Engineer: The target is the bacterial regulatory protein RecX: MAAVQLSLKGRALRFLSMREHSRMELKRKLERHAQEGDDVEALLDNLEANNWLSQERFSESLIHRRSARFGNSRIVAELQSHGIGGEALQELKAGLAEDETARACEVWRRKFGTVAKDAEQRSKQMRFLMQRGFSQRAVQVALKGLEPEDE

The starting design is a 70-residue minibinder: MVEEIKKFIENMMEALLEMYRSGQYSAEETEKDFLPVLERYGAYNNEELLEFLAEMKKEFRRELRELEKQ

Predicted starting complex, target first:
Amino acid sequence: MAAVQLSLKGRALRFLSMREHSRMELKRKLERHAQEGDDVEALLDNLEANNWLSQERFSESLIHRRSARFGNSRIVAELQSHGIGGEALQELKAGLAEDETARACEVWRRKFGTVAKDAEQRSKQMRFLMQRGFSQRAVQVALKGLEPEDE
Amino acid sequence: MVEEIKKFIENMMEALLEMYRSGQYSAEETEKDFLPVLERYGAYNNEELLEFLAEMKKEFRRELRELEKQ
């Protein structure tokens, strides 16, 4: 197989070298290049067996990229859209729940930084944080403007 | 998590060097694909990981240079 053209495995490794992928996402990309006789599912199994593809690493990478800007409902939905569920998702949810309020306060501080002076401003601040996926509890704490001590 | 990342990087280096050895990648393509893997984890700002990344970069360049001589 030492042809001039890149094999499907070579394309997969190129995608994975650029960033972590979920299995679902990589499958879709590889299907665009698959030729007659290619077994994309077998390749994906091989990539996982060799630790080149990892749902776990993908999940951690996604959380790392999102958690400073988004709340848990948004992060969980994105993980689910990549086929991550069951016990793996429950463990990730547990970790995310520990600091959602603190994250909401930090997002509020950077975006607004000033407690709303009227109902119009409060509604705008609430809508922004809710759209980012923060829970109502986390949003209500953040809107109070309580800072995590001298930050 | 650091150990899992180290294992992934070692496995990726081996796989990309094999793509070069098999003729599927040029030396330039091999380097272009591997260096971003290292840069990705440099952003984690973890001292142990940064030391590992520097060593892997040196090892990768040595291995690729040796293969080019063949």

How does it sit?

Analyst: All structures and outcomes here are model predictions, not experimental results. On the binder's first helix, Phe8, Met12, Ala15 and Met19 cover a target patch formed by Leu13, Leu16, Ser17, Trp52 and Arg57. In the following loop, Gln24 hydrogen-bonds to target Ser7. From the second helix, Glu29 and Asp33 form salt bridges with target Arg14, while Arg40 and Tyr41 engage target Glu20.

Engineer: What does Phe8Ser do in the binder's first helix?

Analyst: Computed binding goes down. The phenylalanine ring rests against target Trp52 and Arg57, and with serine the binder cannot be placed reliably. A small polar group probably cannot replace that broad packing surface.

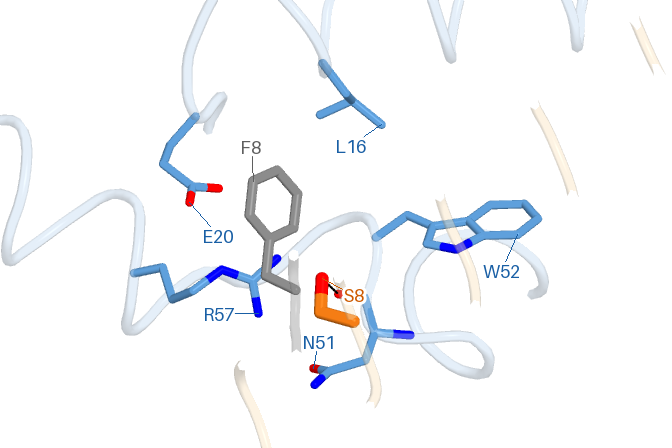
Phe8Ser near target Trp52 and Arg57, with the old side chain gray, the new one orange and target residues blue. Each close-up shows one of several predicted models, with close polar atoms joined by dashes; a bond that most other predictions lack is treated as absent in the text.

Engineer: And Tyr44Glu, in the second helix?

Analyst: It is predicted to be tolerated, with no gain. Tyrosine only grazes target Ser61 and His64, and glutamate makes no lasting contact. Binder Phe8 loses its packing on target Trp52, and binder Tyr41 its hydrogen bond to target Glu20, without evident cost.

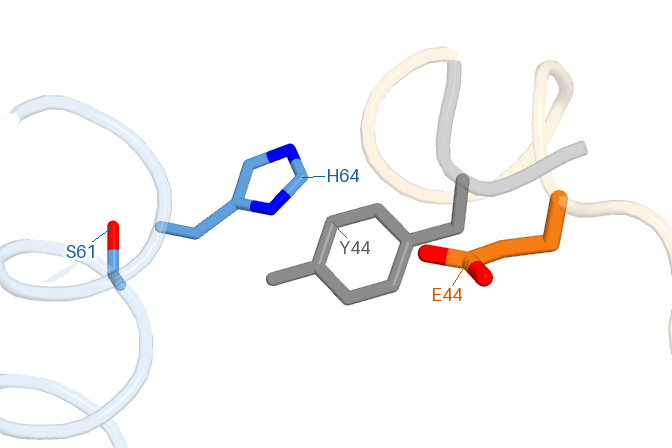
Tyr44Glu beside target Ser61 and His64.

Engineer: What about Phe8Asp?

Analyst: The modelled interaction gets much weaker, and no dependable binding arrangement emerges. Aspartate removes the ring from target Trp52 and Arg57, and its charge is probably costly to bury, even near an arginine.

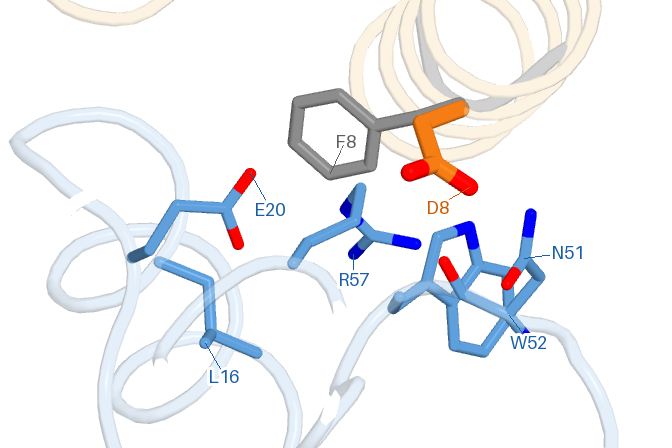
Phe8Asp overlaid on the earlier pose, near target Trp52 and Arg57.

Engineer: How does Met19Leu fare, further along the first helix?

Analyst: Computed binding goes up, and this mutant becomes the working design. Methionine lies against target Leu13, whereas leucine settles on Gly10, where a branched hydrophobe may suit the surface left open by glycine. Binder Gln24 gains packing on target Val4, and binder Tyr25 switches its hydrogen bond from target Gly10 to Arg14. Binder Arg40 loses its salt bridge to target Glu20.

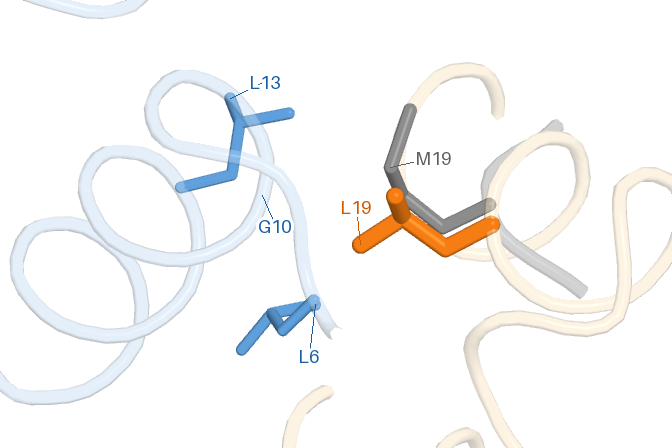
Met19Leu with target Leu6, Gly10 and Leu13.

Engineer: What happens with Phe8Glu?

Analyst: It is predicted to be severely damaging. The packing on target Trp52 and Arg57 gives way to an uncertain placement. Serine, aspartate and glutamate all fall short, suggesting that the ring matters and that negative charge compounds its loss.

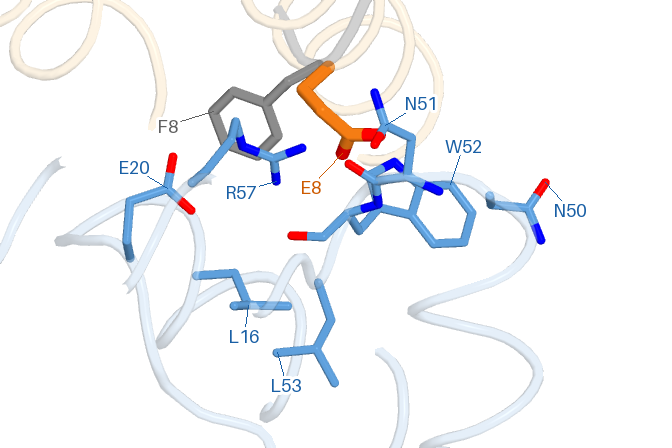
Phe8Glu superimposed on the earlier pose, beside target Trp52 and Arg57.

Engineer: And Asp33Glu, in the second helix?

Analyst: The modelled interaction gets weaker. Aspartate forms a salt bridge with target Arg14, but the longer glutamate only brushes Arg14 and Ser17. The binder shifts, with its Phe8 leaving target Trp52 for Ser17 and Met18. Keeping the charge apparently does not preserve the geometry.

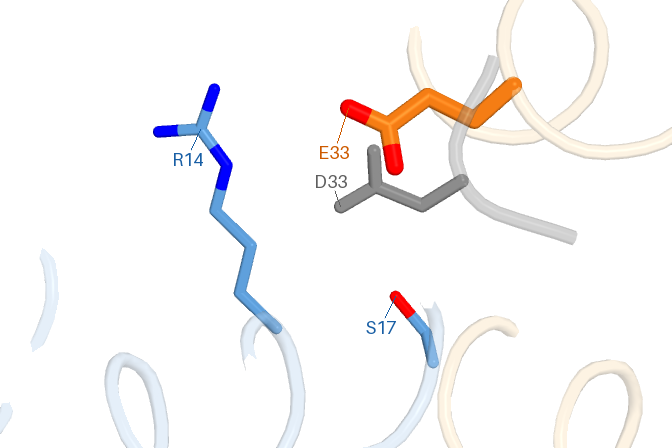
Asp33Glu near target Arg14 and Ser17.

Engineer: What does Met12Arg do?

Analyst: Computed binding drops sharply. This first-helix methionine nestles against target Leu13, Leu16 and Ser17, and the arginine mutant finds no convincing position. That largely nonpolar patch probably cannot accommodate a bulky charged group.

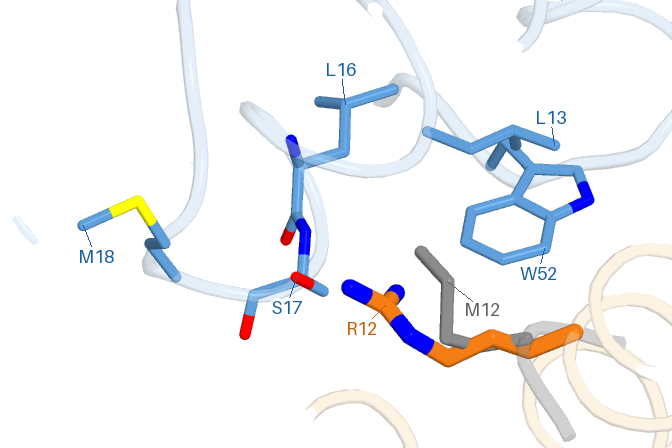
Met12Arg among target Leu13, Leu16, Ser17 and Trp52.

Engineer: How about Leu53Ile, in the third helix?

Analyst: It is predicted to be advantageous and joins the working design. Neither residue keeps a contact with the target, so the interface does not explain the gain. Altered packing within the binder is one possibility.

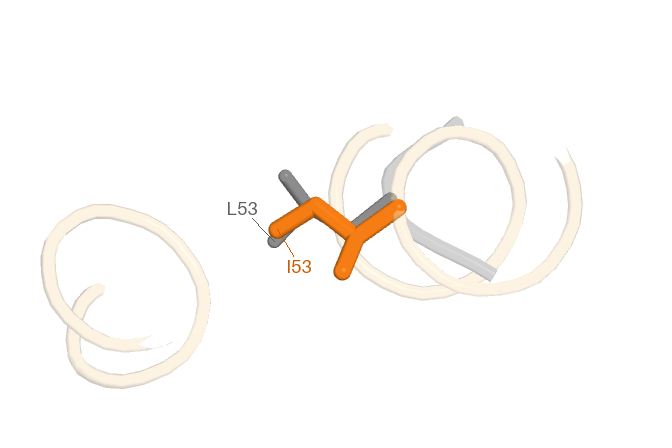
Leu53Ile, with no target residue close enough to draw.

Engineer: What about Gln24Glu, in the loop?

Analyst: The modelled interaction becomes far weaker. Glutamate keeps the hydrogen bonds to target Ser7 and the packing on Leu6, but loses Val4. Placing a charge there may carry a cost, though the modest contact change hardly explains so large a fall.

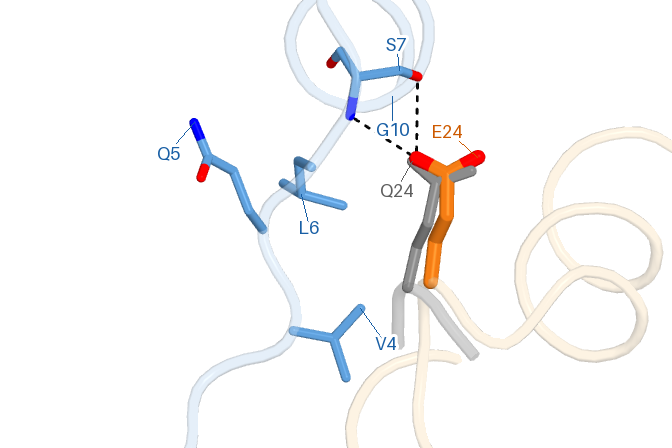
Gln24Glu alongside target Val4, Leu6 and Ser7.

Engineer: And Leu16Phe, in the first helix?

Analyst: Computed binding holds about level, so leucine stays. It has no stable target contact, while phenylalanine reaches target Ser17. Laying a ring against that small polar residue seems to add little.

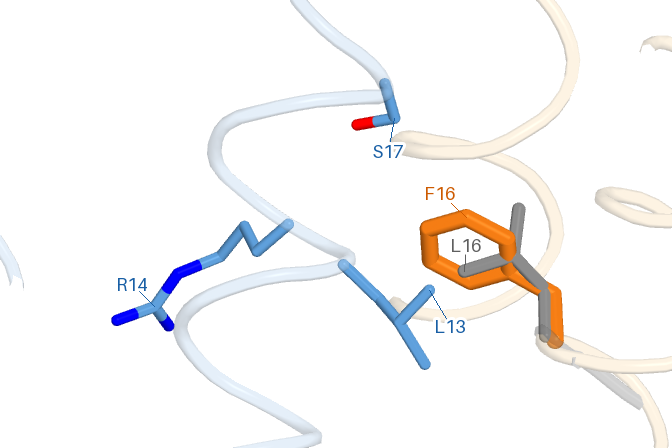
Leu16Phe with target Leu13, Arg14 and Ser17.

Engineer: What comes of Gly23Val?

Analyst: It is predicted to be highly damaging. This loop glycine only skims target Val4, and valine makes a backbone hydrogen bond with it, so the contacts do not account for the loss. The loop may need a conformation that is easy for glycine and strained for valine.

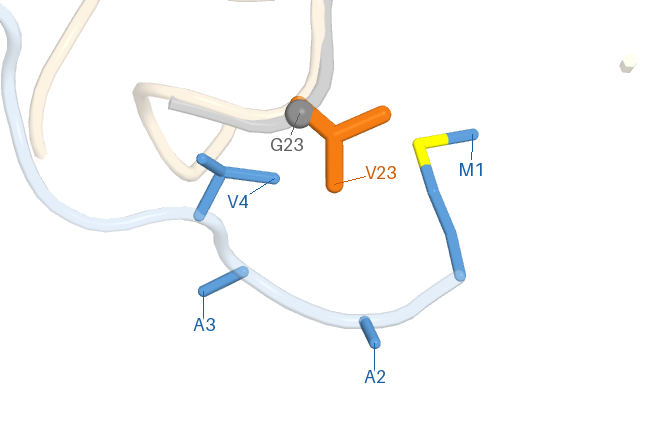
Gly23Val near target Ala3 and Val4.

Engineer: How does Met1Arg fare, at the binder's tip?

Analyst: Computed binding goes down. Methionine lies against target Glu60, whereas arginine scarcely reaches it. Despite the opposite charges, no salt bridge appears, so packing is probably lost without compensation.

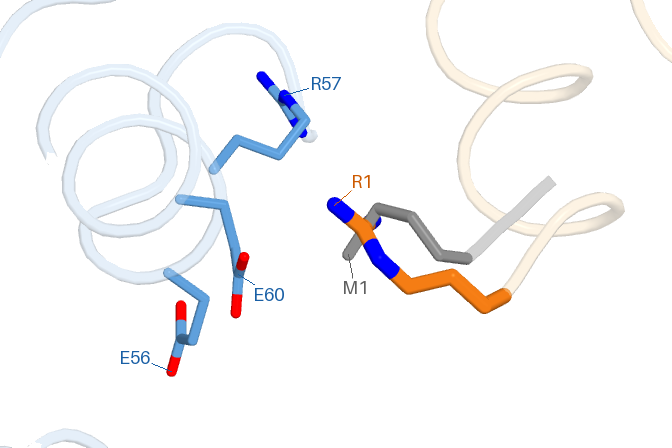
Met1Arg beside target Glu56, Arg57 and Glu60.

Engineer: And Arg40Met, in the second helix?

Analyst: The modelled interaction gets stronger, and the mutation is kept. By now arginine only leans on target Arg19. Methionine packs against both Arg19 and Glu20, and binder Tyr44 gains packing on target His64. Removing a positive charge beside Arg19 while keeping a long, flexible side chain plausibly helps.

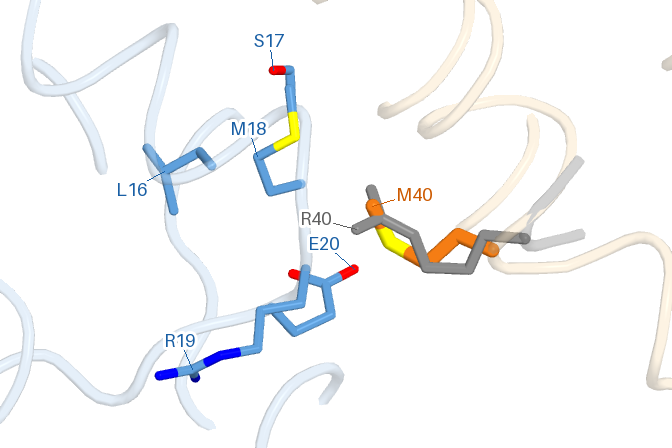
Arg40Met with target Ser17, Arg19 and Glu20.

Engineer: What does Pro36Gly do in that helix?

Analyst: Computed binding rises, making this mutant the working design. Proline sits against target Met18, while glycine just brushes Ser17. Elsewhere, binder Met12 gains packing on target Trp52, and binder Tyr41 on target Glu20. Removing a rigid proline may let the helices settle more closely onto the target.

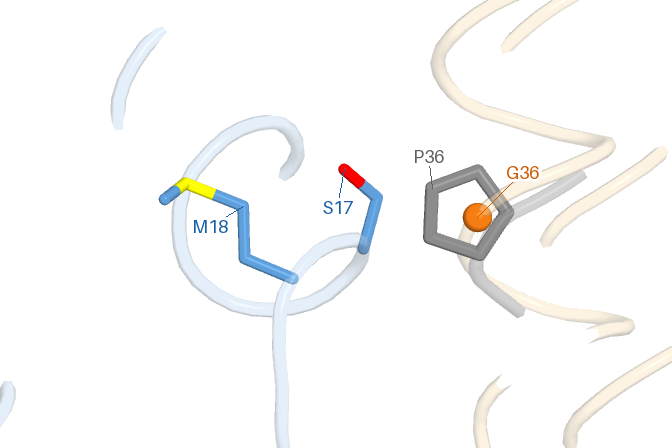
Pro36Gly near target Ser17 and Met18.

Engineer: What about Arg61Glu, in the third helix?

Analyst: The charge reversal is predicted to be tolerated, but is not carried forward. Neither side chain has a persistent target contact, which fits the lack of effect.

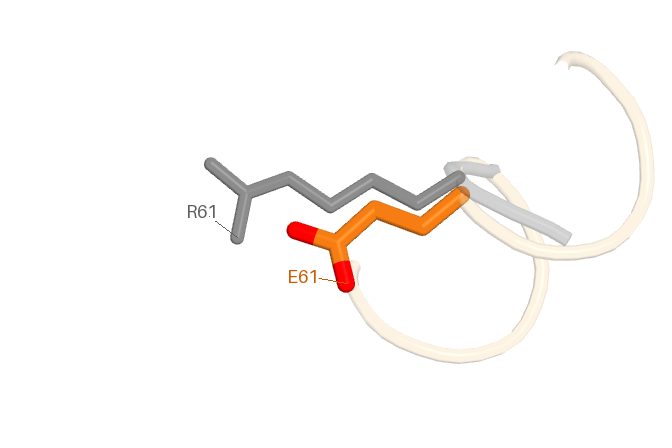
Arg61Glu, with no target residue near enough to show.

Engineer: And Ala43Ser, in the second helix?

Analyst: The modelled interaction is essentially unchanged, and alanine stays. It makes no steady contact, and serine's glancing touch on target His64 is probably too slight to matter.

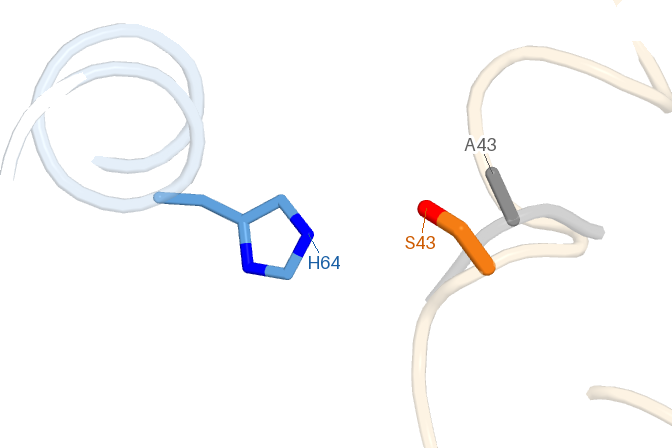
Ala43Ser beside target His64.

Engineer: What does Gln24Glu do on the present working design?

Analyst: Computed binding stays about the same, and glutamine is retained. Glutamate keeps the hydrogen bonds to target Ser7 but loses packing on Val4 and Leu6, while binder Asp33 regains its salt bridge to target Arg14. The same mutation is predicted to be very damaging before Arg40Met and Pro36Gly are present, so its cost seems to depend on the rest of the design.

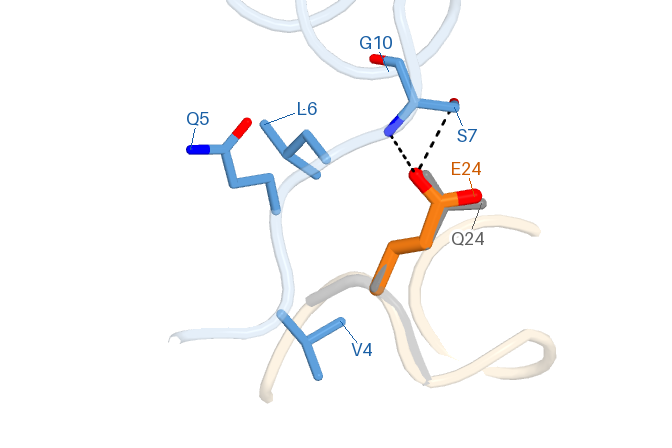
Gln24Glu with target Val4, Leu6 and Ser7.

Engineer: How about Tyr41Glu, in the second helix?

Analyst: The modelled interaction weakens greatly. Tyrosine both hydrogen-bonds to target Glu20 and packs against it, and the mutant has no trustworthy placement. Glutamate removes the ring and probably sets two negative charges against each other.

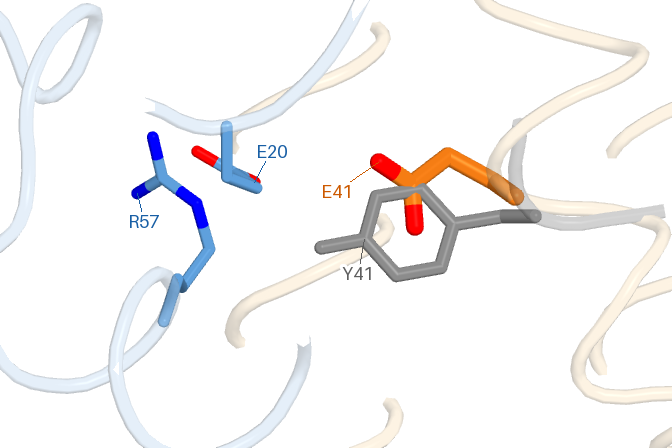
Tyr41Glu laid onto the earlier pose, with target Glu20 and Arg57.

Engineer: Which design comes out best overall?

Analyst: The one carrying Met19Leu, Pro36Gly, Arg40Met and Leu53Ile. Its computed binding is far better than the starting design's, and its interface is confidently predicted. Its sequence is: MVEEIKKFIENMMEALLELYRSGQYSAEETEKDFLGVLEMYGAYNNEELLEFIAEMKKEFRRELRELEKQ

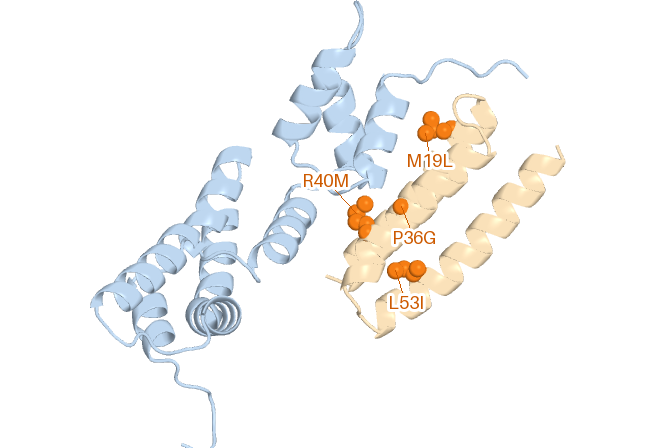
The final complex, with the target pale blue, the binder pale orange and side chains that differ from the start as orange spheres.

Engineer: So what does this target want from a binder?

Analyst: The predictions favor a nonpolar first-helix face. Aromatic Phe8 meets target Trp52 and Arg57, Met12 and small Ala15 cover target Leu13 and Trp52, and Leu19 lies over target Gly10 and Leu13. Beside them, binder Asn11 hydrogen-bonds to target Asn50 and Trp52.

In the binder's loop, they favor Gly23, whose backbone pairs with target Val4, and Gln24, whose neutral amide suits target Ser7. On the second helix, they prefer glycine to proline at 36, Val37 against target Ser17, uncharged Met40 beside target Arg19, and the ring and hydroxyl of Tyr41 at target Glu20. Away from the interface, isoleucine is preferred to leucine at 53.

They argue against small polar or acidic residues at binder position 8, arginine at 1 or 12, valine at 23, and glutamate at 33 or 41. Glutamate at 24 is predicted to be neutral at best, and very damaging in another background.